Edits to an antibody Fv directed at a molybdopterin synthase sulfur carrier subunit

The target is the molybdopterin synthase sulfur carrier subunit from Candidatus Marsarchaeota group 2.

Target sequence: MTRQVFVLRVKTKTLGWLRQNGANQEVVELDDRATLIKALRTVFNQSVLERIVRNGRISNQVIVLVNGVDANLIGGLDAELKDGDELTLIPVVHGG

Starting heavy (HC) and light (LC) variable domains, each numbered sequentially: VH: EVQLVESGGGLVKPGGSLRLSCAASGFMFDDSRSHWVRQTPEKRLEWVATISEFGGKTYFPDSVKGRFTISRDNAKNSLYLQMNSLRAEDTAVYYCARDLYILINPGSEQEEVWGQGTTVTVSS VL: DIVMTQTPLSLSVTPGQPASISCKSSQRLVRVGGGTYLNWYLQKPGQSPQLLIYYASNRASGVPDRFSGSGSGTDFTLKISRVEAEDVGVYYCMQSYSPTRTFGGGTKVEIK

Here is the predicted structure of the unmutated complex.
């Protein structure tokens, strides 16, 4: 039996150490009520994900934008996504 | 074995308060949106609250908005419903439920799961 | 709120015969690029409700293929091709199109 489900298509743009396989843009397919955490778990392997998500929050080492807006302003990891949304993930460099 | 167990129901007078708890086990609690749903004595089902995976978004119908709050403690795998200013029409069996989640990763689908329910009776 | 209207209120069915339950919503439950946000539930005697059908037509895990859902827009149907004794209970439709989810009034199914 083949399930028929509807998906959101979300474009991801990654910079720096967040890039995987040399690509800085991907389109990912998600459940049609997906939140930011679901998108991040889909895009990133566990080792990268652990650097993005810490203690139930977006790490202060990464800026995550949803259509150019800081995700922390719209619910953080709980931010609800829509079809066609663009995610941009930017590493933050601290002096040191 | 995915399991949800509600507790905290009981008899309370109109205008009173009650806090329900839901203990989750057998799954990653912070991977799922959670709900409270009640069933009235007339057997009608009414959704009463939703909370996002990390508690950043909550939703309520007008019938309980301002009187009920929902919260979760992911470290304790627990979901809560605080009910204030209770009315006779709030009398029901209250269920907690894990949302259905499909399509995230191969083999990571979550079935919708409901608890056994806890009974709240609001009467003089 | 989206009003969900179920008919009939009850059915009495001879084992092995088909059954059909209707659910109408006060507005469309479809988004462009998204699903049809209509679920069906069964509450067997003495049990919690359990999901049967999601997104109007997909069977939940472990649900026999004699259950099927159809419809789009505002008119939805649950069919049981051959009713068995274990299918007794109350069936509910529910919309999740809106953050304010709503249920139909229920349809009680009994065996003659």
């Amino acid at each position: 039996m083949t399930r028929q489900v509807f998906v959101l298509r979300v474009k991801t743009k990654t910079l720096g150490w967040l890039r995987q396989n040399g690509a800085n843009q991907e389109v990912v397919e998600l459940d049609d009520r997906a939140t930011l955490i679901k998108a991040l778990r889909t895009v990133f392997n566990q080792s990268v994900l652990e650097r993005i998500v810490r203690n139930g929050r977006i790490s202060n080492q990464v800026i995550v934008l949803v259509n150019g807006v800081d995700a922390n302003l719209i619910g953080g990891l709980d931010a609800e996504l829509k079809d066609g949304d663009e995610l941009t993930l930017i590493p933050v460099v601290h002096g040191g | 074995e995915v399991q949800l167990v509600e507790s905290g129901g009981g008899l309370v007078k109109p205008g009173g308060s009650l806090r329900l708890s839901c203990a989750a086990s057998g799954f990653m609690f912070d991977d799922s949106r959670s709900h409270w749903v009640r069933q009235t004595p007339e057997k009608r089902l009414e959704w009463v609250a939703t909370i996002s995976e990390f508690g950043g978004k909550t939703y309520f119908p007008d019938s309980v908005k301002g009187r009920f709050t929902i919260s979760r403690d992911n470290a304790k795998n627990s979901l809560y419903l605080q009910m204030n200013s209770l009315r006779a029409e709030d009398t029901a069996v209250y269920y907690c439920a894990r949302d259905l989640y499909i399509l995230i990763n191969p083999g990571s689908e979550q079935e919708e799961v409901w608890g056994q329910g806890t009974t709240v009776t609001v009467s003089s | 709120d989206i009003v969900m209207t179920q008919t009939p209120l009850s059915l009495s069915v001879t084992p092995g015969q088909p059954a059909s339950i209707s659910c109408k919503s006060s507005q469309r439950l479809v988004r462009v690029g998204g699903g049809t946000y209509l679920n069906w539930y069964l509450q067997k005697p003495g049990q919690s409700p359990q999901l049967l059908i999601y997104y109007a037509s997909n069977r939940a895990s472990g649900v026999p293929d004699r259950f099927s859902g159809s419809g789009s827009g505002t008119d939805f149907t649950l069919k049981i091709s051959r009713v068995e004794a274990e299918d007794v209970g109350v069936y509910y439709c529910m919309q999740s199109y809106s953050p304010t989810r709503t249920f139909g009034g229920g349809t009680k199914v009994e065996i003659k």

All structures and binding effects described here are computed predictions, and none has been measured.

Candidate 1. With HC D30→L and HC F54→L, predicted affinity is lower than that of the starting design, which remains the running best. HC F54 originally rests against target I37, G56, L77 and D78, while HC D30 grazes target R41. The variant cannot be placed reliably. Leucine may cover the largely nonpolar patch less well than a ring, but either edit could be responsible.

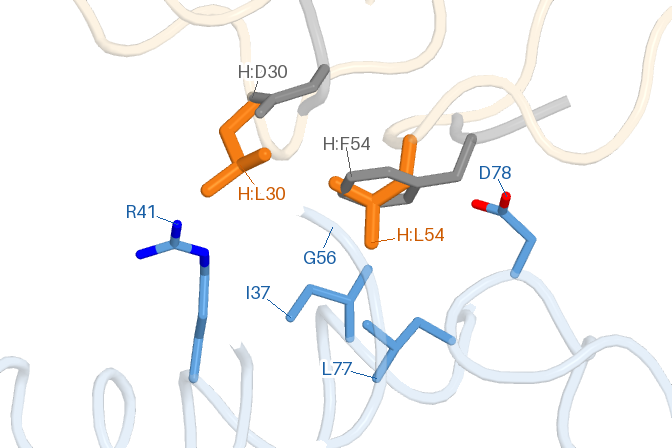
HC F54→L and D30→L near target I37, R41, L77 and D78, with old side chains gray, new ones orange and target residues blue. The close-ups each come from a single predicted structure, whose polar contacts are dashed; a bond that most other predictions lack is treated as absent in the text.

Candidate 2. Consider HC D31→T with LC S96→M, a pair predicted to worsen binding. HC D31 forms a salt bridge with target R41, and the backbones of HC D31 and LC S96 hydrogen-bond to target K38 and R33, respectively. The new contacts are uncertain, but threonine cannot supply the charge for that bridge, a plausible cost.

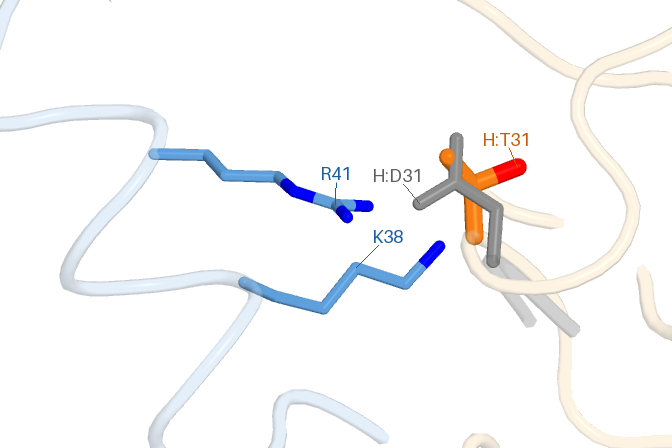
HC D31→T beside target K38 and R41.

Candidate 3. Per the model, LC R59→Y with LC S96→H probably leaves recognition of the target about the same. LC position 59 gives up a marginal contact with target M1, and LC H96 only brushes target R33, where serine made a backbone hydrogen bond. Neither contact seems decisive, and the edits are not kept.

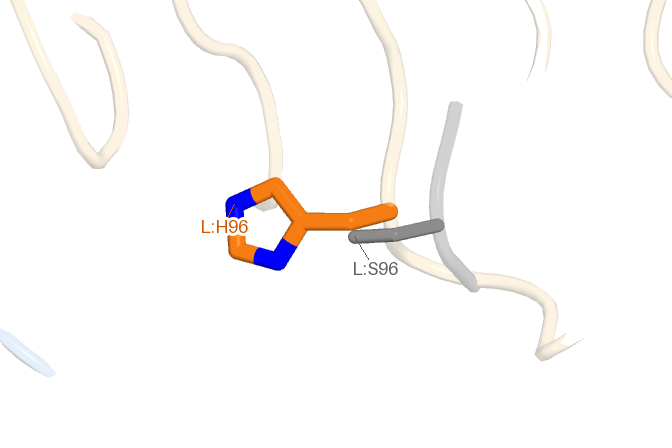
LC S96→H, with no target residue near enough to draw.

Candidate 4. With the running best as the baseline, HC K57→E with LC N58→Q lowers predicted affinity. HC K57 hydrogen-bonds to the backbone of target I74 and lies against target E80, while LC N58 bonds to the backbone of target Q4. No dependable arrangement emerges for the variant. Glutamate lacks lysine's hydrogen-bond donor and may be repelled by target E80.

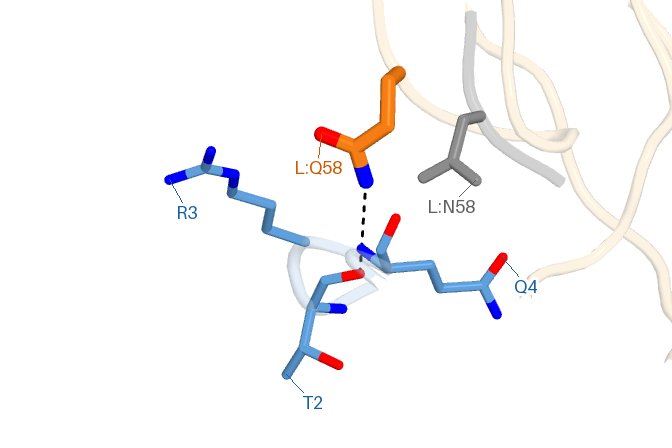
LC N58→Q beside target T2, R3 and Q4.

Candidate 5. For HC S32→T with HC Y101→L, the predicted direction of binding is downward. HC S32 has no lasting target contact, whereas HC Y101 lies against target D31 and K38. Losing the broad aromatic face may matter, although the new complex is too uncertain to confirm this.

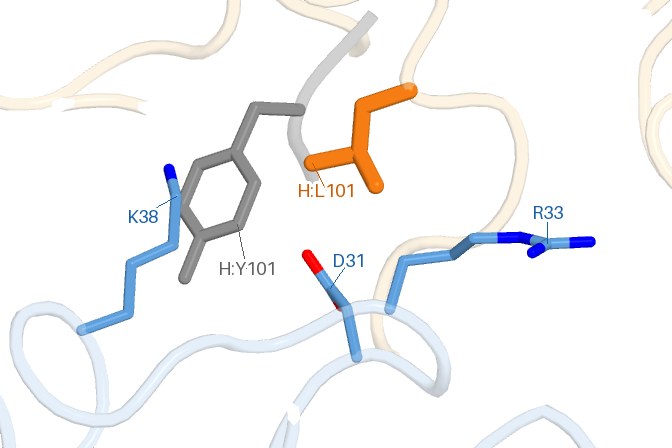
HC Y101→L beside target D31, R33 and K38.

Candidate 6. Seemingly, the variant carrying LC Y55→H and LC R59→S has about the same computed affinity as the running best. LC Y55 touches target V5 and hydrogen-bonds to target D31; histidine instead leans on target F6, perhaps in compensation. LC S59 loses only a faint contact with target M1. The starting design is retained.

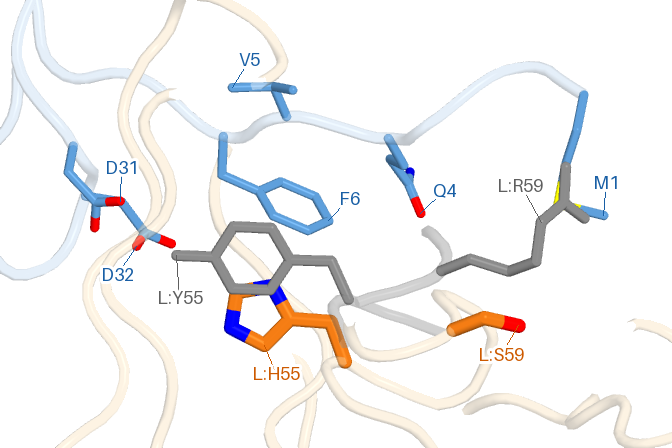
LC Y55→H and R59→S near target M1, V5, F6 and D31.

Candidate 7. Consider HC G56→P, L103→F and I104→M, which together are expected to worsen binding. The HC G56 backbone hydrogen-bonds to target D78, HC L103 skims target V5 and D31, and HC I104 has no stable partner. The variant's placement is unresolved. Proline has no amide hydrogen to offer target D78, which is one possible explanation.

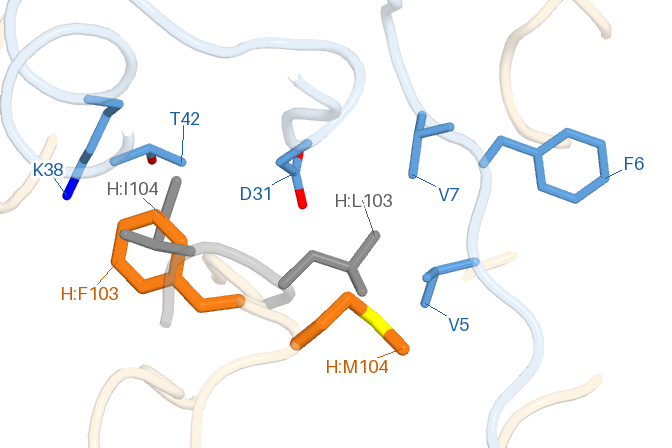
HC I104→M and L103→F, laid onto the earlier design's pose, near target V5, V7, D31 and K38.

Candidate 8. Per the model, LC S96→D, Y97→V and P99→R together probably enhance recognition greatly. LC D96 forms a salt bridge with target R33 in place of a backbone hydrogen bond. LC R99 bridges to target E80, where proline had no steady contact, while LC V97 loses tyrosine's backbone bond to target R33. Complementary charges likely drive the gain, though no edit is isolated. All three enter the running best.

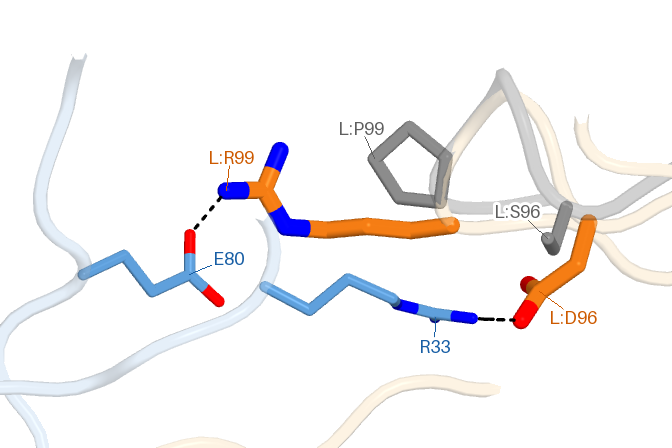
LC S96→D and P99→R beside target R33 and E80.

Candidate 9. Against the new running best, HC G55→Y, G56→Y and Y101→S lower predicted affinity. Both glycine positions lose their backbone hydrogen bonds to target D78, and HC S101 gives up tyrosine's contacts with target D31 and K38. The binder shifts, with HC Y55 settling on target I37, G56 and L77. Glycine may permit the loop shape that holds target D78.

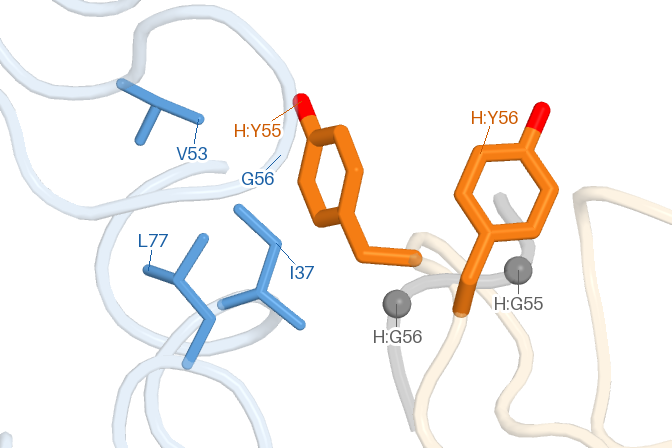
HC G55→Y and G56→Y near target I37, V53, G56 and L77, with the old binder laid onto the new pose.

Candidate 10. For HC Q110→L with LC Y55→H, modelled binding moves downward. HC position 110 loses a slight contact with target K38. LC H55 stays against target F6 but lacks tyrosine's hydrogen bond to target D31. Since this histidine is tolerated in candidate 6, the cost may come from the HC edit or from the altered background.

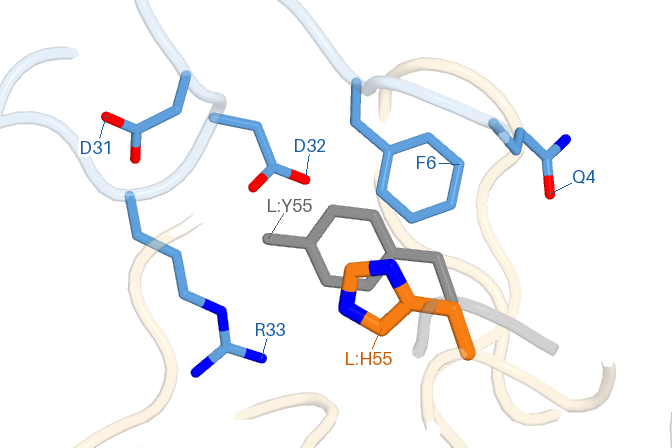
LC Y55→H near target F6, D31 and D32.

Candidate 11. The variant with HC D30→S and LC G35→I has far lower predicted affinity than the running best. HC S30 keeps the backbone hydrogen bond to target R41 but loses the salt bridge that aspartate now makes there. LC I35 presses on target V5, whereas glycine grazed target F6, and the bridge from HC E109 to target R3 disappears. Lost charge and added bulk may both contribute.

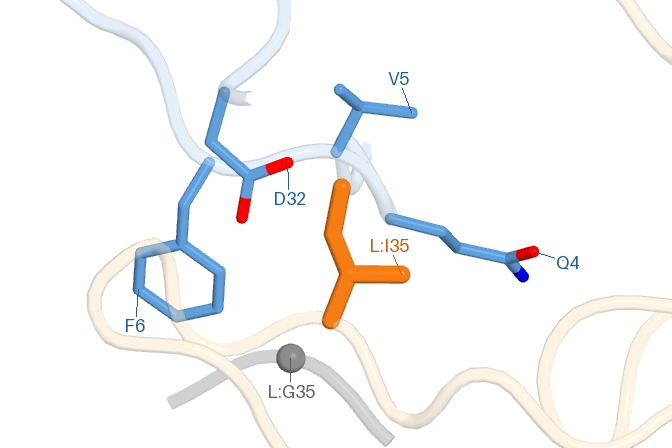
LC G35→I near target Q4, V5, F6 and D32, with the old binder laid onto the new pose.

Candidate 12. Consider HC F54→W with LC N58→Y, which is predicted to worsen binding severely. HC F54 covers the patch around target I37 and L77, and LC N58 lies along target R3 and Q4, bonding to the latter's backbone. The larger rings may not fit, but without a trustworthy structure the cause stays open.

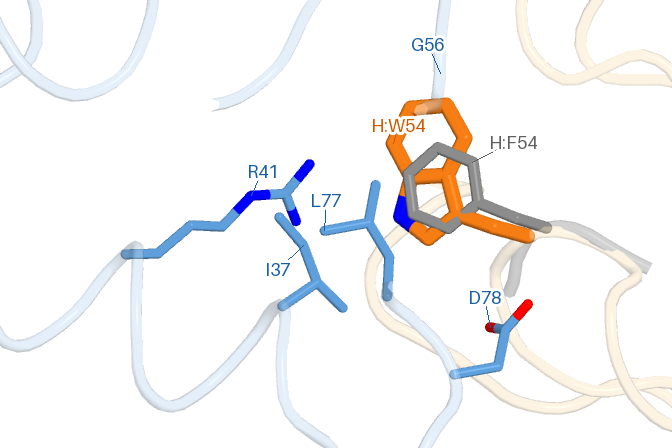
HC F54→W beside target I37, G56, L77 and D78.

Candidate 13. Per the model, HC Y101→L with LC D96→Y probably impairs recognition. HC L101 retains contact with target K38 but not target D31. LC Y96 merely rests against target R33, where aspartate formed a salt bridge. This suggests that charge suits that arginine better than bulk does, although the HC edit may share the blame.

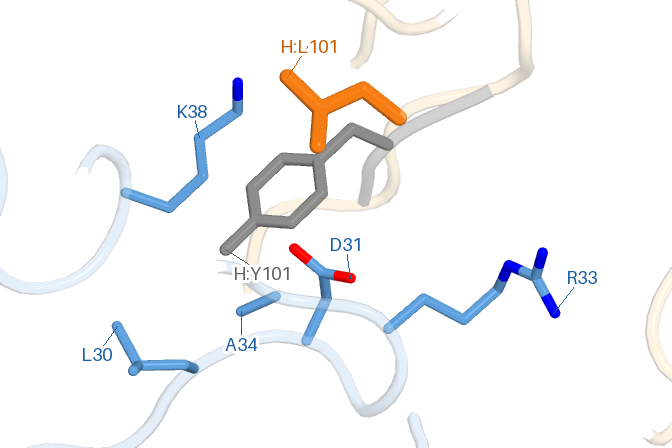
HC Y101→L near target D31, R33 and K38.

Candidate 14. With the running best as the baseline, HC P106→S with LC V32→R raises predicted affinity. Neither position steadily touches the target before or after, so direct contacts do not explain the gain. Elsewhere, target R33 gains a salt bridge from HC D99 and a backbone hydrogen bond from HC L100, possibly through loop rearrangement. Both edits are carried forward.

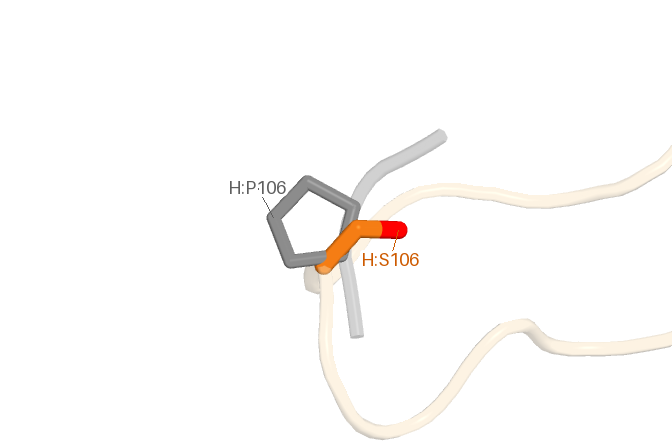
HC P106→S, with no target residue near enough to draw.

Candidate 15. For HC M28→D, HC R33→Y and LC G35→L, the expected direction of binding is downward. HC position 28 loses a glancing contact with target R41. HC Y33 trades arginine's bond to the backbone of target R33 for contact with target T35 and a hydrogen bond to target E80. LC L35 meets target D32 more fully than glycine did. These gains may be outweighed as HC Y59 loses its bond to target E80, and HC D99 and L100 lose theirs to target R33.

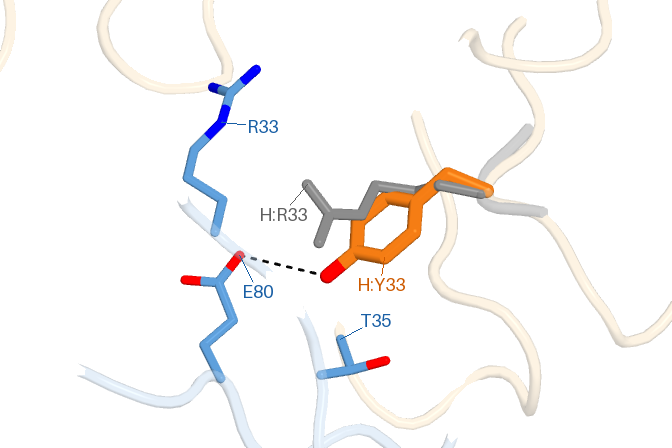
HC R33→Y beside target R33, T35 and E80.

Candidate 16. With LC R31→E and LC G35→A, computed affinity is lower than that of the running best. In the running best, both positions touch the target only lightly; in the variant, LC E31 bridges to target R33 and LC A35 contacts target F6. However, the bridges from HC D99 to target R33 and from HC D31 to target K38 vanish. A new charge pair may thus displace existing ones.

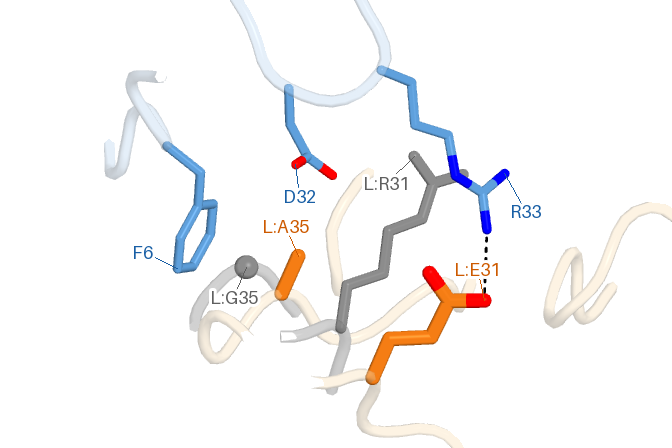
LC G35→A and R31→E beside target F6, D32 and R33.

Candidate 17. Consider HC I104→N with LC G33→N, a pair predicted to improve binding. LC N33 contacts target F6 and hydrogen-bonds to target D32, where glycine had no stable partner. HC N104 gives up isoleucine's contacts with target V7, E29, L30 and D31, but HC L103 now covers that surface and bonds to target D31 through its backbone. These gains apparently outweigh the loss of the HC D99 and L100 bonds to target R33. Both edits are kept.

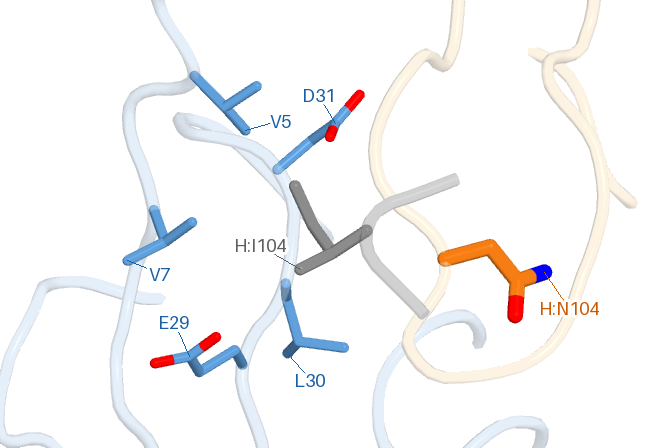
HC I104→N near target V7, E29, L30 and D31.

Candidate 17 is the overall best and is predicted to bind far better than the starting design. It carries HC I104→N and P106→S, with LC V32→R, G33→N, S96→D, Y97→V and P99→R.

Final sequence: VH: EVQLVESGGGLVKPGGSLRLSCAASGFMFDDSRSHWVRQTPEKRLEWVATISEFGGKTYFPDSVKGRFTISRDNAKNSLYLQMNSLRAEDTAVYYCARDLYILNNSGSEQEEVWGQGTTVTVSS VL: DIVMTQTPLSLSVTPGQPASISCKSSQRLVRRNGGTYLNWYLQKPGQSPQLLIYYASNRASGVPDRFSGSGSGTDFTLKISRVEAEDVGVYYCMQDVSRTRTFGGGTKVEIK

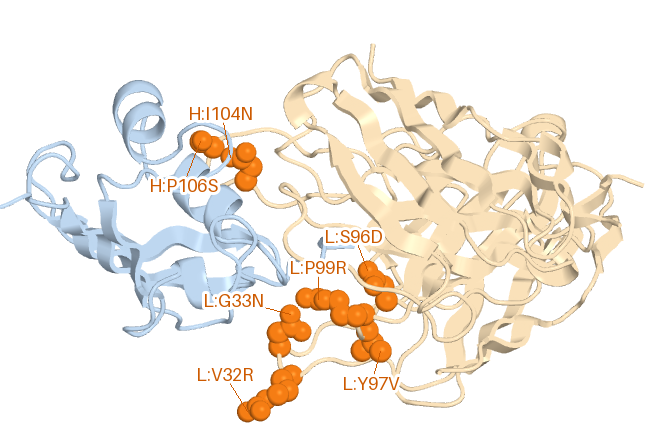
The whole final complex, with the target pale blue, the binder pale orange and side chains that differ from the start as orange spheres.

The predictions favor charges matched to this target's surface: acids at HC 30 and 31 facing target R41 and K38, aspartate at LC 96 for target R33, and arginine at LC 99 for target E80. They also favor holding target D78 with HC S52 and the backbone of HC 53 to 56, with glycines at HC 55 and 56.

Nonpolar contact in the preferred design comes from HC F54 on target I37 and L77, HC Y101 on target D31 and K38, and HC L103 on target V5, V7 and L30. Neutral polar side chains complete the interface, with LC N33 and Y37 bonding to target D32 and LC N58 to the backbone of target Q4.

The predictions disfavor removing those acids, replacing HC F54 or Y101, substituting the glycines at HC 55, HC 56 or LC 35, and reversing the charge at HC 57 or LC 31. Because every candidate combines edits, each single-position preference remains an inference.